# Reshaping a minibinder against antibiotic biosynthesis monooxygenase

A methionine on a helix offers its flexible, oily side chain to a binder at this site, which also presents aromatic rings and charged groups. The target is antibiotic biosynthesis monooxygenase from Gammaproteobacteria, and the binder is a 75-residue minibinder.

Target sequence: MHVTEIVLFRTKPDCADEGLELARKVPQEAAKFGRMREHRTYRSTEDPCLLCHHIVWESMADFEKANAHFSDFPSGPRLMACMEPDMTMHHFELMSQGQGQQAEAVQKA

Starting binder: GFTDEELAAAADRIAEAFLERIRREGRRITADAPFAYAFRRILEVPGDESVEARERAVRVQMTLFRERVAARERQ

The two are predicted to dock like this:
Amino acid sequence: MHVTEIVLFRTKPDCADEGLELARKVPQEAAKFGRMREHRTYRSTEDPCLLCHHIVWESMADFEKANAHFSDFPSGPRLMACMEPDMTMHHFELMSQGQGQQAEAVQKA
Amino acid sequence: GFTDEELAAAADRIAEAFLERIRREGRRITADAPFAYAFRRILEVPGDESVEARERAVRVQMTLFRERVAARERQ
């Protein structure tokens, strides 16, 4: 069963730009150690220091393999050095999905 | 910056907490994976630390933690 990983973390002000760049690299590096289907990095529209990793793994075991190798991610230690300590990480199974209906409203404008 | 003694003591404390948790929970890696847990504890240490000093502390902690876990697995 595919597993969605959501990580919320903040960059420290003294390395926010570098922290964002490192945050973009870490999922690519993690994908070398476990089977990853996709990754996305988001920045909060409300707090520019708040970032989110959205990663889909083939299985929980794939996440666990990659996580055990975090110190082998070239960008991992430096990213951690750029972060505030309030990181959260959670894993989810997909229960439903759908699409929005926005195209016709936009066309009328 | 962090002294070598502070880093080593933190690494021992973190490794012991991780191994006790694995023992209690049946050897499953969770959302509180050792690295996320360890780095929260190190990064919460008070002080005015440069990014370079924080990175050094993180790398030392990762190395010491891996050594402690590897030593435990050999027993």

That methionine is the target's Met80. Initially, the binder's second helix meets it along with target Phe70 and Met87, while the third reaches target Pro77 and Arg78. All structures and binding effects here are computed, and only experiments could confirm them.

Each variant is compared with the parent sequence, the best design up to that point. Changed residues always belong to the binder, and their contact partners to the target.

## Arginine 40 to isoleucine, valine 51 to tyrosine, methionine 62 to leucine

Q: What follows from these changes across the second and third helices?

A: The variant comes out far behind in the prediction. Isoleucine cannot reproduce Arg40's hydrogen bond to the target's Met87 backbone, but the binder cannot be placed reliably, so the cause is uncertain.

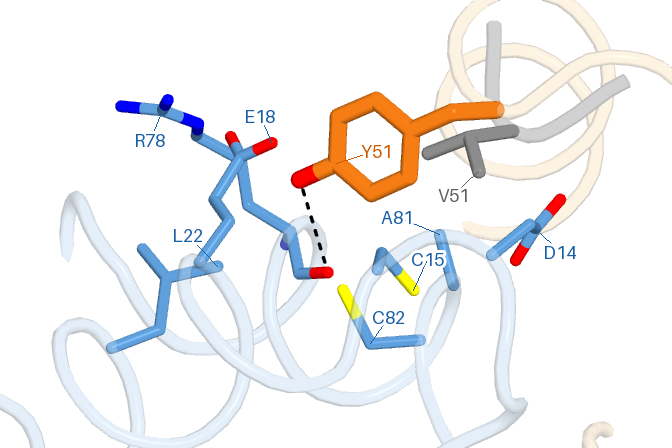
Valine 51 to tyrosine near target Arg78, Ala81 and Cys82, with the old side chain gray, the new one orange and target residues blue. Here and below, any dashes link polar atoms that lie close in one sampled model; the text counts only contacts that most of the models share.

## Alanine 36 to glutamine, phenylalanine 39 to serine, valine 51 to leucine

Q: How does a more polar second helix fare alongside a longer residue in the third?

A: The prediction is about level, and the parent sequence stays. In a shifted pose, Leu51 extends valine's Arg78 contact to Ala81 and Cys82. Ser39 gives up Phe70 and only grazes Met80, while Gln36 finds no lasting partner. Gains and losses may cancel.

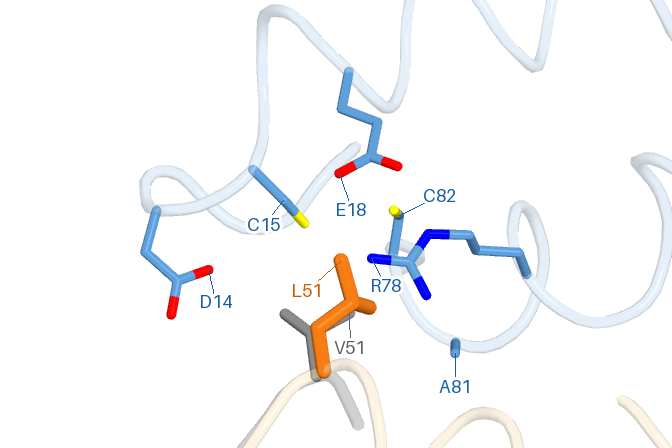
Valine 51 to leucine beside target Arg78, Ala81 and Cys82.

## Arginine 40 to leucine, glutamate 44 to tyrosine, methionine 62 to tyrosine

Q: What does removing charges and adding rings do?

A: It is expected to make little difference, and is not kept. The binder shifts, with Leu40 trading arginine's hydrogen bond for nonpolar contact with Met80 and Met87. Tyr62 adds a hydrogen bond to the Asn67 backbone, but Tyr44 leaves Pro85, and binder Arg66 loses its salt bridge to Asp72.

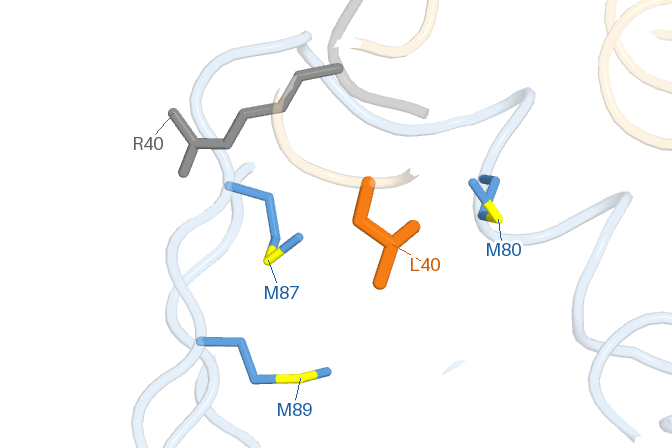
Arginine 40 to leucine near target Met80, Met87 and Met89, with the old binder overlaid on the new pose.

## Isoleucine 14 to methionine, alanine 36 to glutamine, phenylalanine 39 to serine

Q: What if the polar pair accompanies a change in the first helix?

A: This variant comes out ahead in the prediction and becomes the parent sequence. Where alanine only brushed Met87, Gln36 lies against Thr88 and Met89 and hydrogen-bonds to the Met89 backbone, a natural pairing for an amide and a strand. Ser39 exchanges Phe70 and Met80 for Met87, and binder Phe35 reaches Met80, perhaps using the vacated room. Met14 has no steady partner, and no change can be credited alone.

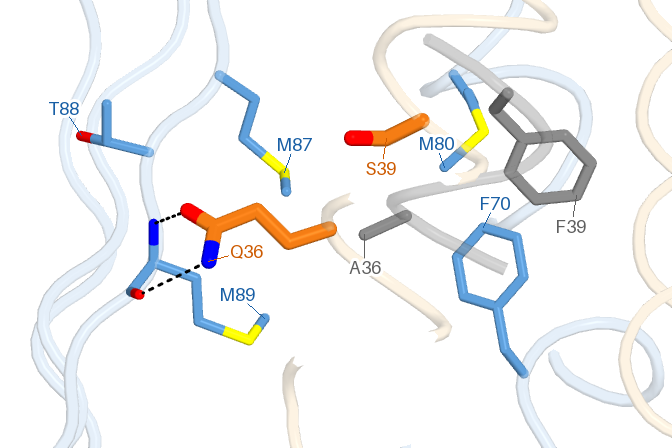
Phenylalanine 39 to serine and alanine 36 to glutamine, with target Phe70, Met80, Met87 and Met89.

## Aspartate 32 to threonine, arginine 40 to leucine, leucine 43 to glutamate

Q: How does the second helix respond to redistributed charge?

A: A much weaker binder is expected, with no dependable placement. The changes remove Asp32, hydrogen-bonded to His91, and Arg40, bonded to the Met87 backbone. Glutamate may also sit poorly near the target's methionines.

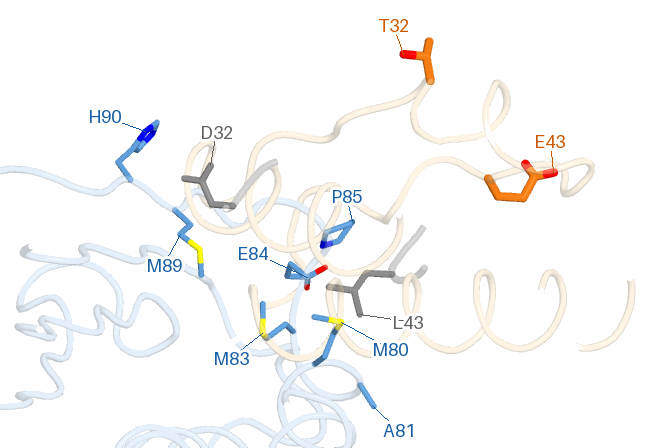
Aspartate 32 to threonine and leucine 43 to glutamate, overlaid on the earlier pose near target Met80, Met83 and Met89.

## Aspartate 32 to serine, proline 34 to glutamine, valine 51 to leucine

Q: How does leucine 51 fare with these second-helix changes?

A: Together they are expected to help, and all are carried forward. Leu51 again spans Arg78, Ala81 and Cys82, plausibly covering a patch that valine is too short to fill. Ser32 loses aspartate's hydrogen bond to His91, and Gln34 makes no steady contact, though replacing proline could affect the helix itself.

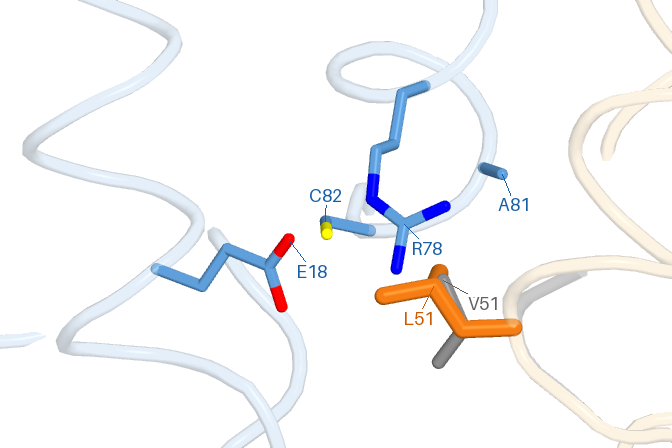
Valine 51 to leucine among target Glu18, Arg78, Ala81 and Cys82.

## Alanine 31 to asparagine, arginine 40 to phenylalanine

Q: What do an amide and a ring bring to the second helix?

A: They are expected to hurt considerably. Asn31 loses alanine's contact with Phe63. Phe40 reaches Met80, but binder Phe35 parts from Met80 and Met87, and Gln36 loses its hydrogen bond to Met89. The new ring may displace better contacts than it provides.

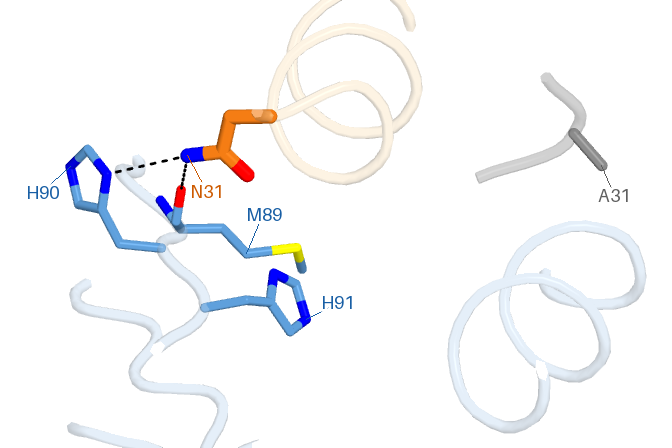
Alanine 31 to asparagine near target Met89, His90 and His91, with the old binder overlaid on the new pose.

## Leucine 43 to valine, arginine 54 to lysine, glutamate 55 to lysine

Q: What about a shorter residue in the second helix and lysines in the third?

A: The prediction puts this variant far behind, without a trustworthy pose. In the parent sequence, Leu43 nestles against Met80, Met83 and Pro85, and Glu55 forms a salt bridge with Arg78. Valine may fall short, while Lys55 could repel that arginine.

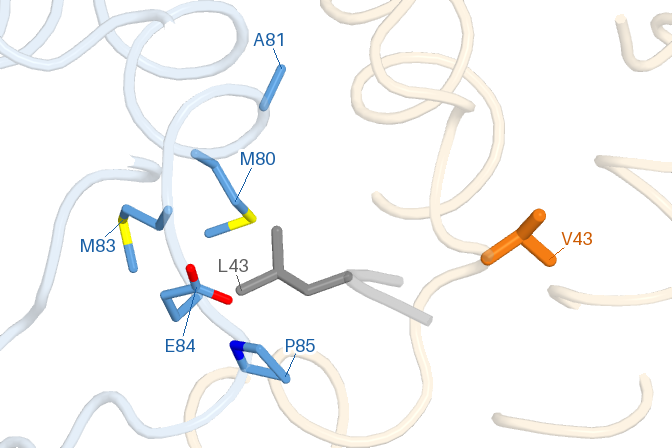
Leucine 43 to valine, overlaid on the earlier pose near target Met80, Met83 and Pro85.

## Glutamate 16 to aspartate

Q: Does shortening an acidic side chain in the first helix matter?

A: The variant is expected to be a stronger binder, and becomes the parent sequence. Neither residue touches the target steadily, so the contacts do not explain the gain.

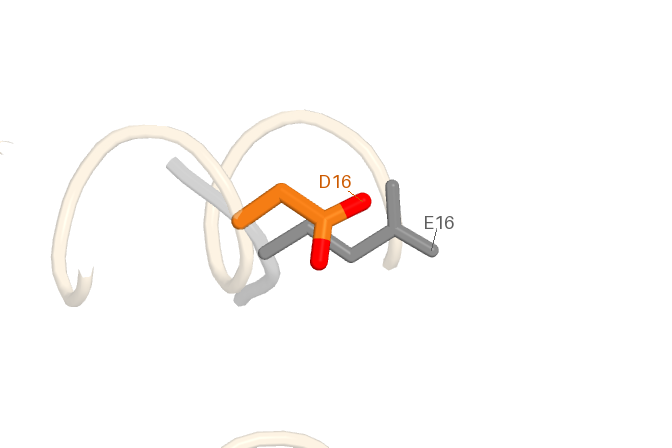
Glutamate 16 to aspartate, with no target residue close enough to draw.

## Alanine 31 to proline, serine 39 to threonine, arginine 59 to methionine

Q: What happens when both interface helices become somewhat more nonpolar?

A: Predicted binding is about the same, so the parent sequence remains. Position 31 moves from Phe63 to Glu64 and Ala68, and Thr39 adds Met87 to Met80. Met59 keeps Pro77, but its backbone no longer bonds to Ser71. These look like even trades.

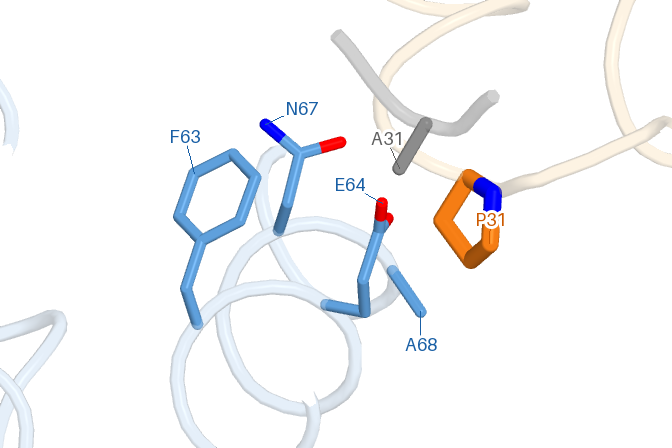
Alanine 31 to proline beside target Phe63, Glu64 and Ala68.

## Glutamine 36 to tryptophan, leucine 43 to tryptophan, leucine 51 to lysine

Q: How do large rings in the second helix combine with a charge in the third?

A: They come out far behind in the prediction. Trp36 still touches Thr88 and Met89 but lacks glutamine's hydrogen bond, and Trp43 loses Met80, Met83 and Pro85, perhaps through bulk. Lys51 abandons leucine's patch for a salt bridge with Glu18, which apparently cannot compensate.

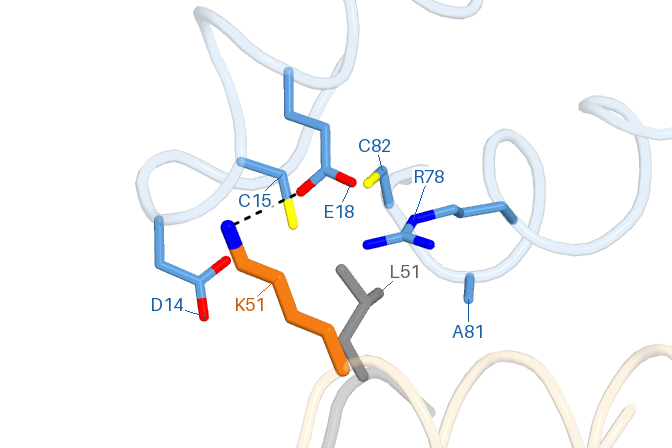
Leucine 51 to lysine near target Glu18, Arg78 and Cys82.

## Valine 45 to glutamate

Q: What does an extra acid late in the second helix do?

A: It is expected to hurt greatly. Neither residue has a steady target partner, yet binder Gln36 stops resting against Met89 and binder Thr63 loses its hydrogen bond to Ser71. The effect seems indirect, possibly acting through the binder's fold.

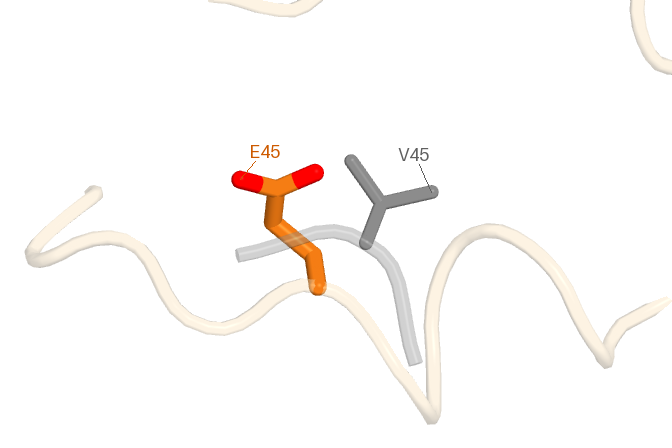
Valine 45 to glutamate, with no target residue within drawing range.

## Alanine 31 to serine, phenylalanine 35 to tryptophan, glutamate 55 to glutamine

Q: How do new hydrogen-bond donors on both interface helices fare?

A: This variant is expected to be a weaker binder. Ser31 adds hydrogen bonds to Glu64 and Asn67, and Trp35 bonds to Asn67 while keeping phenylalanine's nonpolar partners. Gln55, however, reduces the Arg78 salt bridge to a hydrogen bond. The lost charge pairing may outweigh the additions, since new polar contacts must compete with water.

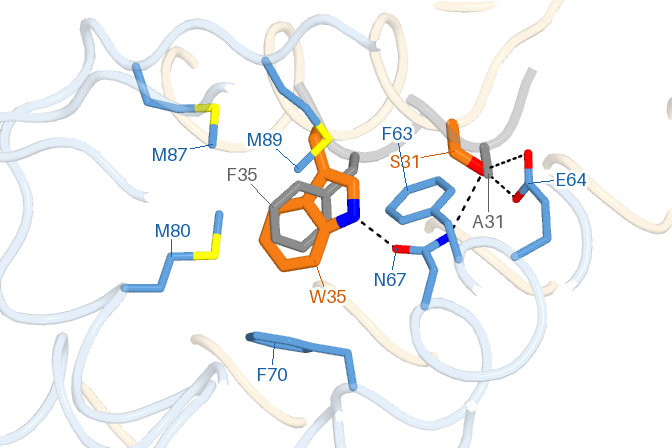
Phenylalanine 35 to tryptophan and alanine 31 to serine, with target Phe63, Glu64, Asn67 and Phe70.

## Leucine 43 to isoleucine, leucine 51 to tyrosine, glutamate 52 to glutamine

Q: What comes of reshaping both leucines and neutralizing an acid?

A: The variant falls far behind in the prediction. Tyr51 reaches Glu18 and bonds to the Arg78 backbone, but lets go of Ala81. Gln52 forfeits the salt bridge to Arg78. Ile43 holds none of leucine's contacts, suggesting that shape matters there as well as oiliness.

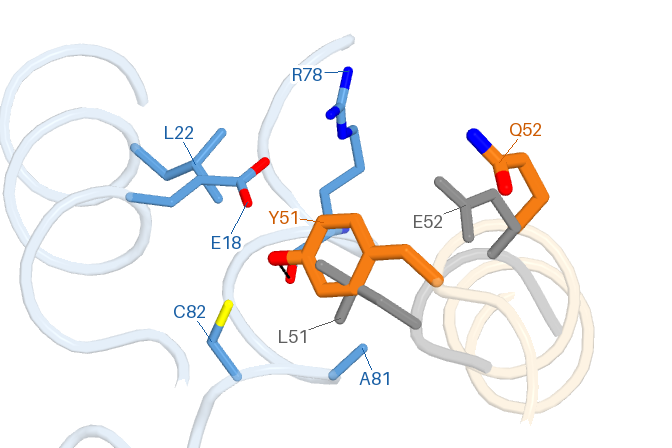
Leucine 51 to tyrosine and glutamate 52 to glutamine, near target Glu18, Arg78 and Ala81.

## Leucine 43 to methionine, glutamate 52 to valine, glutamate 55 to aspartate

Q: What if position 43 becomes more flexible while these third-helix residues shorten?

A: Much weaker binding is expected. Met43 loses leucine's partners, and neither Val52 nor Asp55 forms a salt bridge with Arg78. Aspartate keeps the charge and still touches that arginine, but may lack the reach to pair with it.

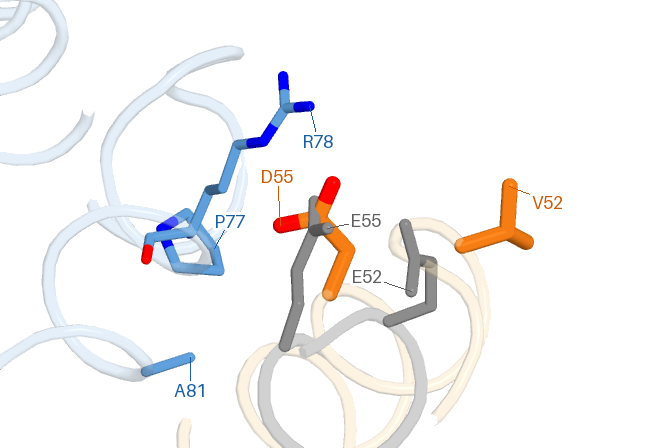
Glutamate 55 to aspartate and glutamate 52 to valine, beside target Pro77, Arg78 and Ala81.

## Alanine 31 to phenylalanine, leucine 51 to tryptophan, arginine 54 to methionine

Q: What does more hydrophobic surface on both interface helices do?

A: It comes out behind in the prediction. Phe31 adds Glu64 and Ala68, and Trp51 spreads onto Cys15, Glu18 and Leu22. Met54 touches Ala81 but cannot supply arginine's hydrogen bond to its backbone. That loss may contribute, and wider contact evidently guarantees no gain.

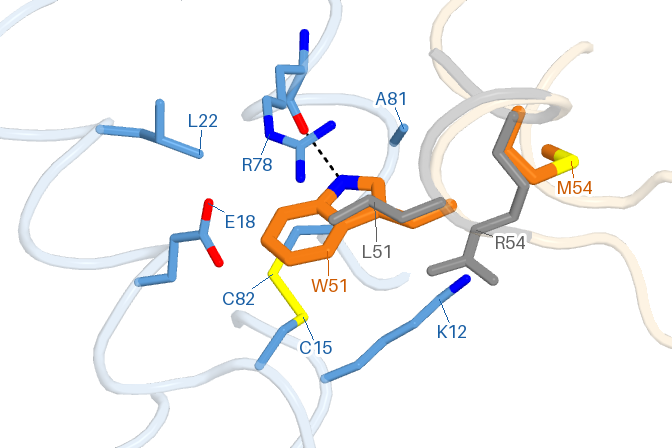
Leucine 51 to tryptophan and arginine 54 to methionine, with target Cys15, Glu18, Leu22 and Ala81.

## Phenylalanine 35 to tyrosine, arginine 54 to leucine, glutamate 55 to arginine

Q: How does a hydroxyl in the second helix combine with rearranged charges in the third?

A: The combination is expected to hurt badly, and no reliable pose emerges. Tyrosine might bring a polar group among Phe70 and the target's methionines. Leu54 cannot replace arginine's bond to Ala81, and Arg55 would face the like charge of Arg78.

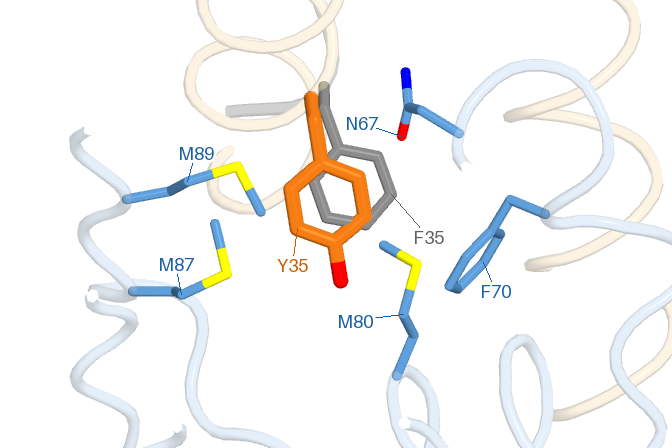
Phenylalanine 35 to tyrosine among target Phe70, Met80, Met87 and Met89.

## Arginine 41 to threonine, proline 46 to phenylalanine

Q: What follows from altering the later part of the second helix?

A: The variant comes out ahead in the prediction, and both changes are kept. Neither position contacts the target steadily, before or after. Binder Val58 even loses Ala81, and binder Arg66 its bond to the Asn67 backbone, so the contacts leave this gain unexplained.

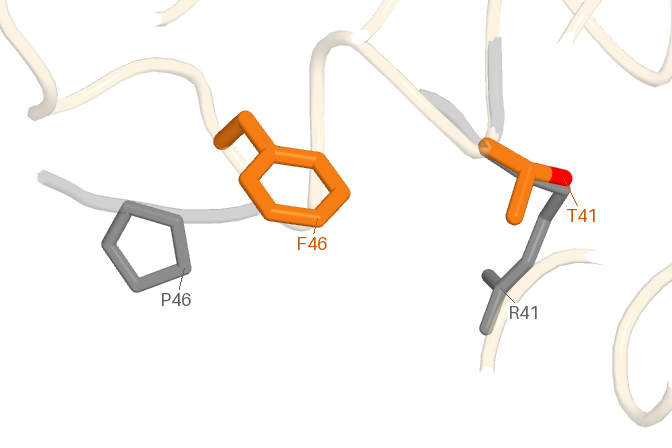
Arginine 41 to threonine and proline 46 to phenylalanine, with no target residue near enough to show.

## Glutamate 44 to methionine, glutamate 55 to arginine, arginine 59 to leucine

Q: How does reversing the charge at 55 fare with these nonpolar replacements?

A: A weaker binder is expected, and the parent sequence stands. Arg55 replaces the salt bridge with a positive charge close to Arg78, and binder Leu51 slips off Arg78 and Cys82, consistent with repulsion. Met44 only skims Pro85, and position 59 loses its backbone bond to Ser71.

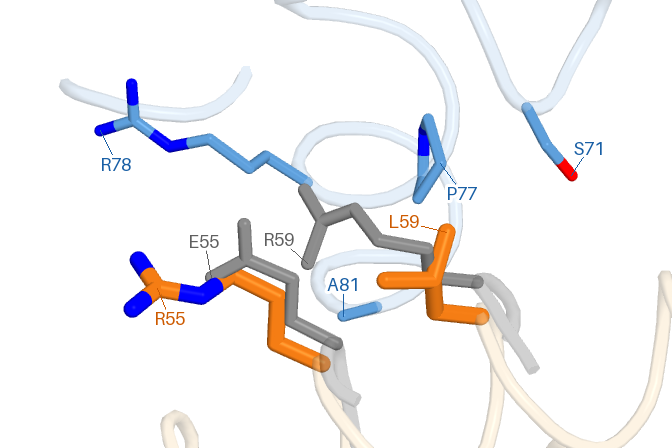
Glutamate 55 to arginine and arginine 59 to leucine, near target Ser71, Pro77 and Arg78.

## What this target wants from a binder

The best design is the variant that introduces Thr41 and Phe46, having inherited Met14, Asp16, Ser32, Gln34, Gln36, Ser39 and Leu51. It is expected to be a much stronger binder than the starting design, and its interface is predicted with confidence.

Final binder: GFTDEELAAAADRMADAFLERIRREGRRITASAQFQYASRTILEVFGDESLEARERAVRVQMTLFRERVAARERQ

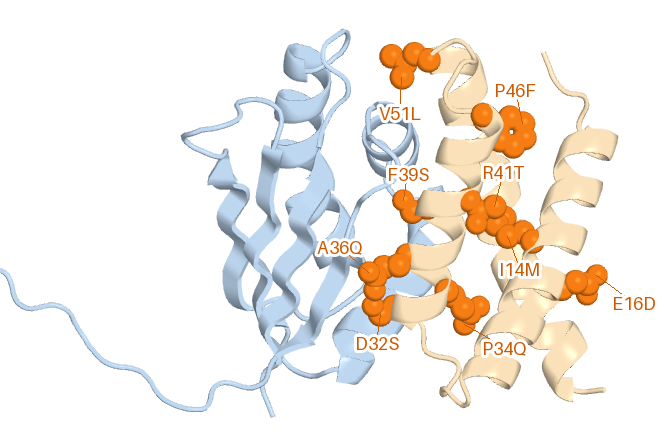
The whole final complex, with the target pale blue, the binder pale orange and side chains that differ from the start as orange spheres.

On the binder's second helix, the predictions favor nonpolar side chains fitted to the target's methionines: Phe35 against Phe70, Met80, Met87 and Met89, and Leu43 against Met80, Met83 and Pro85. Small residues at 31, 32 and 39 accompany them, along with an amide at 36 that bonds to the Met89 backbone.

On the third helix, they favor a medium-sized leucine at 51, arginine at 54 for the target's Ala81 backbone, and glutamate at 55 to pair with target Arg78.

The predictions disfavor variants that replace Leu43 or Glu55, put a ring or lysine at 51, or place glutamate at 45. Most of these lessons are inferred from grouped changes. The isolated changes, at 16 and 45, show that positions without steady target contact can also move predicted binding in either direction.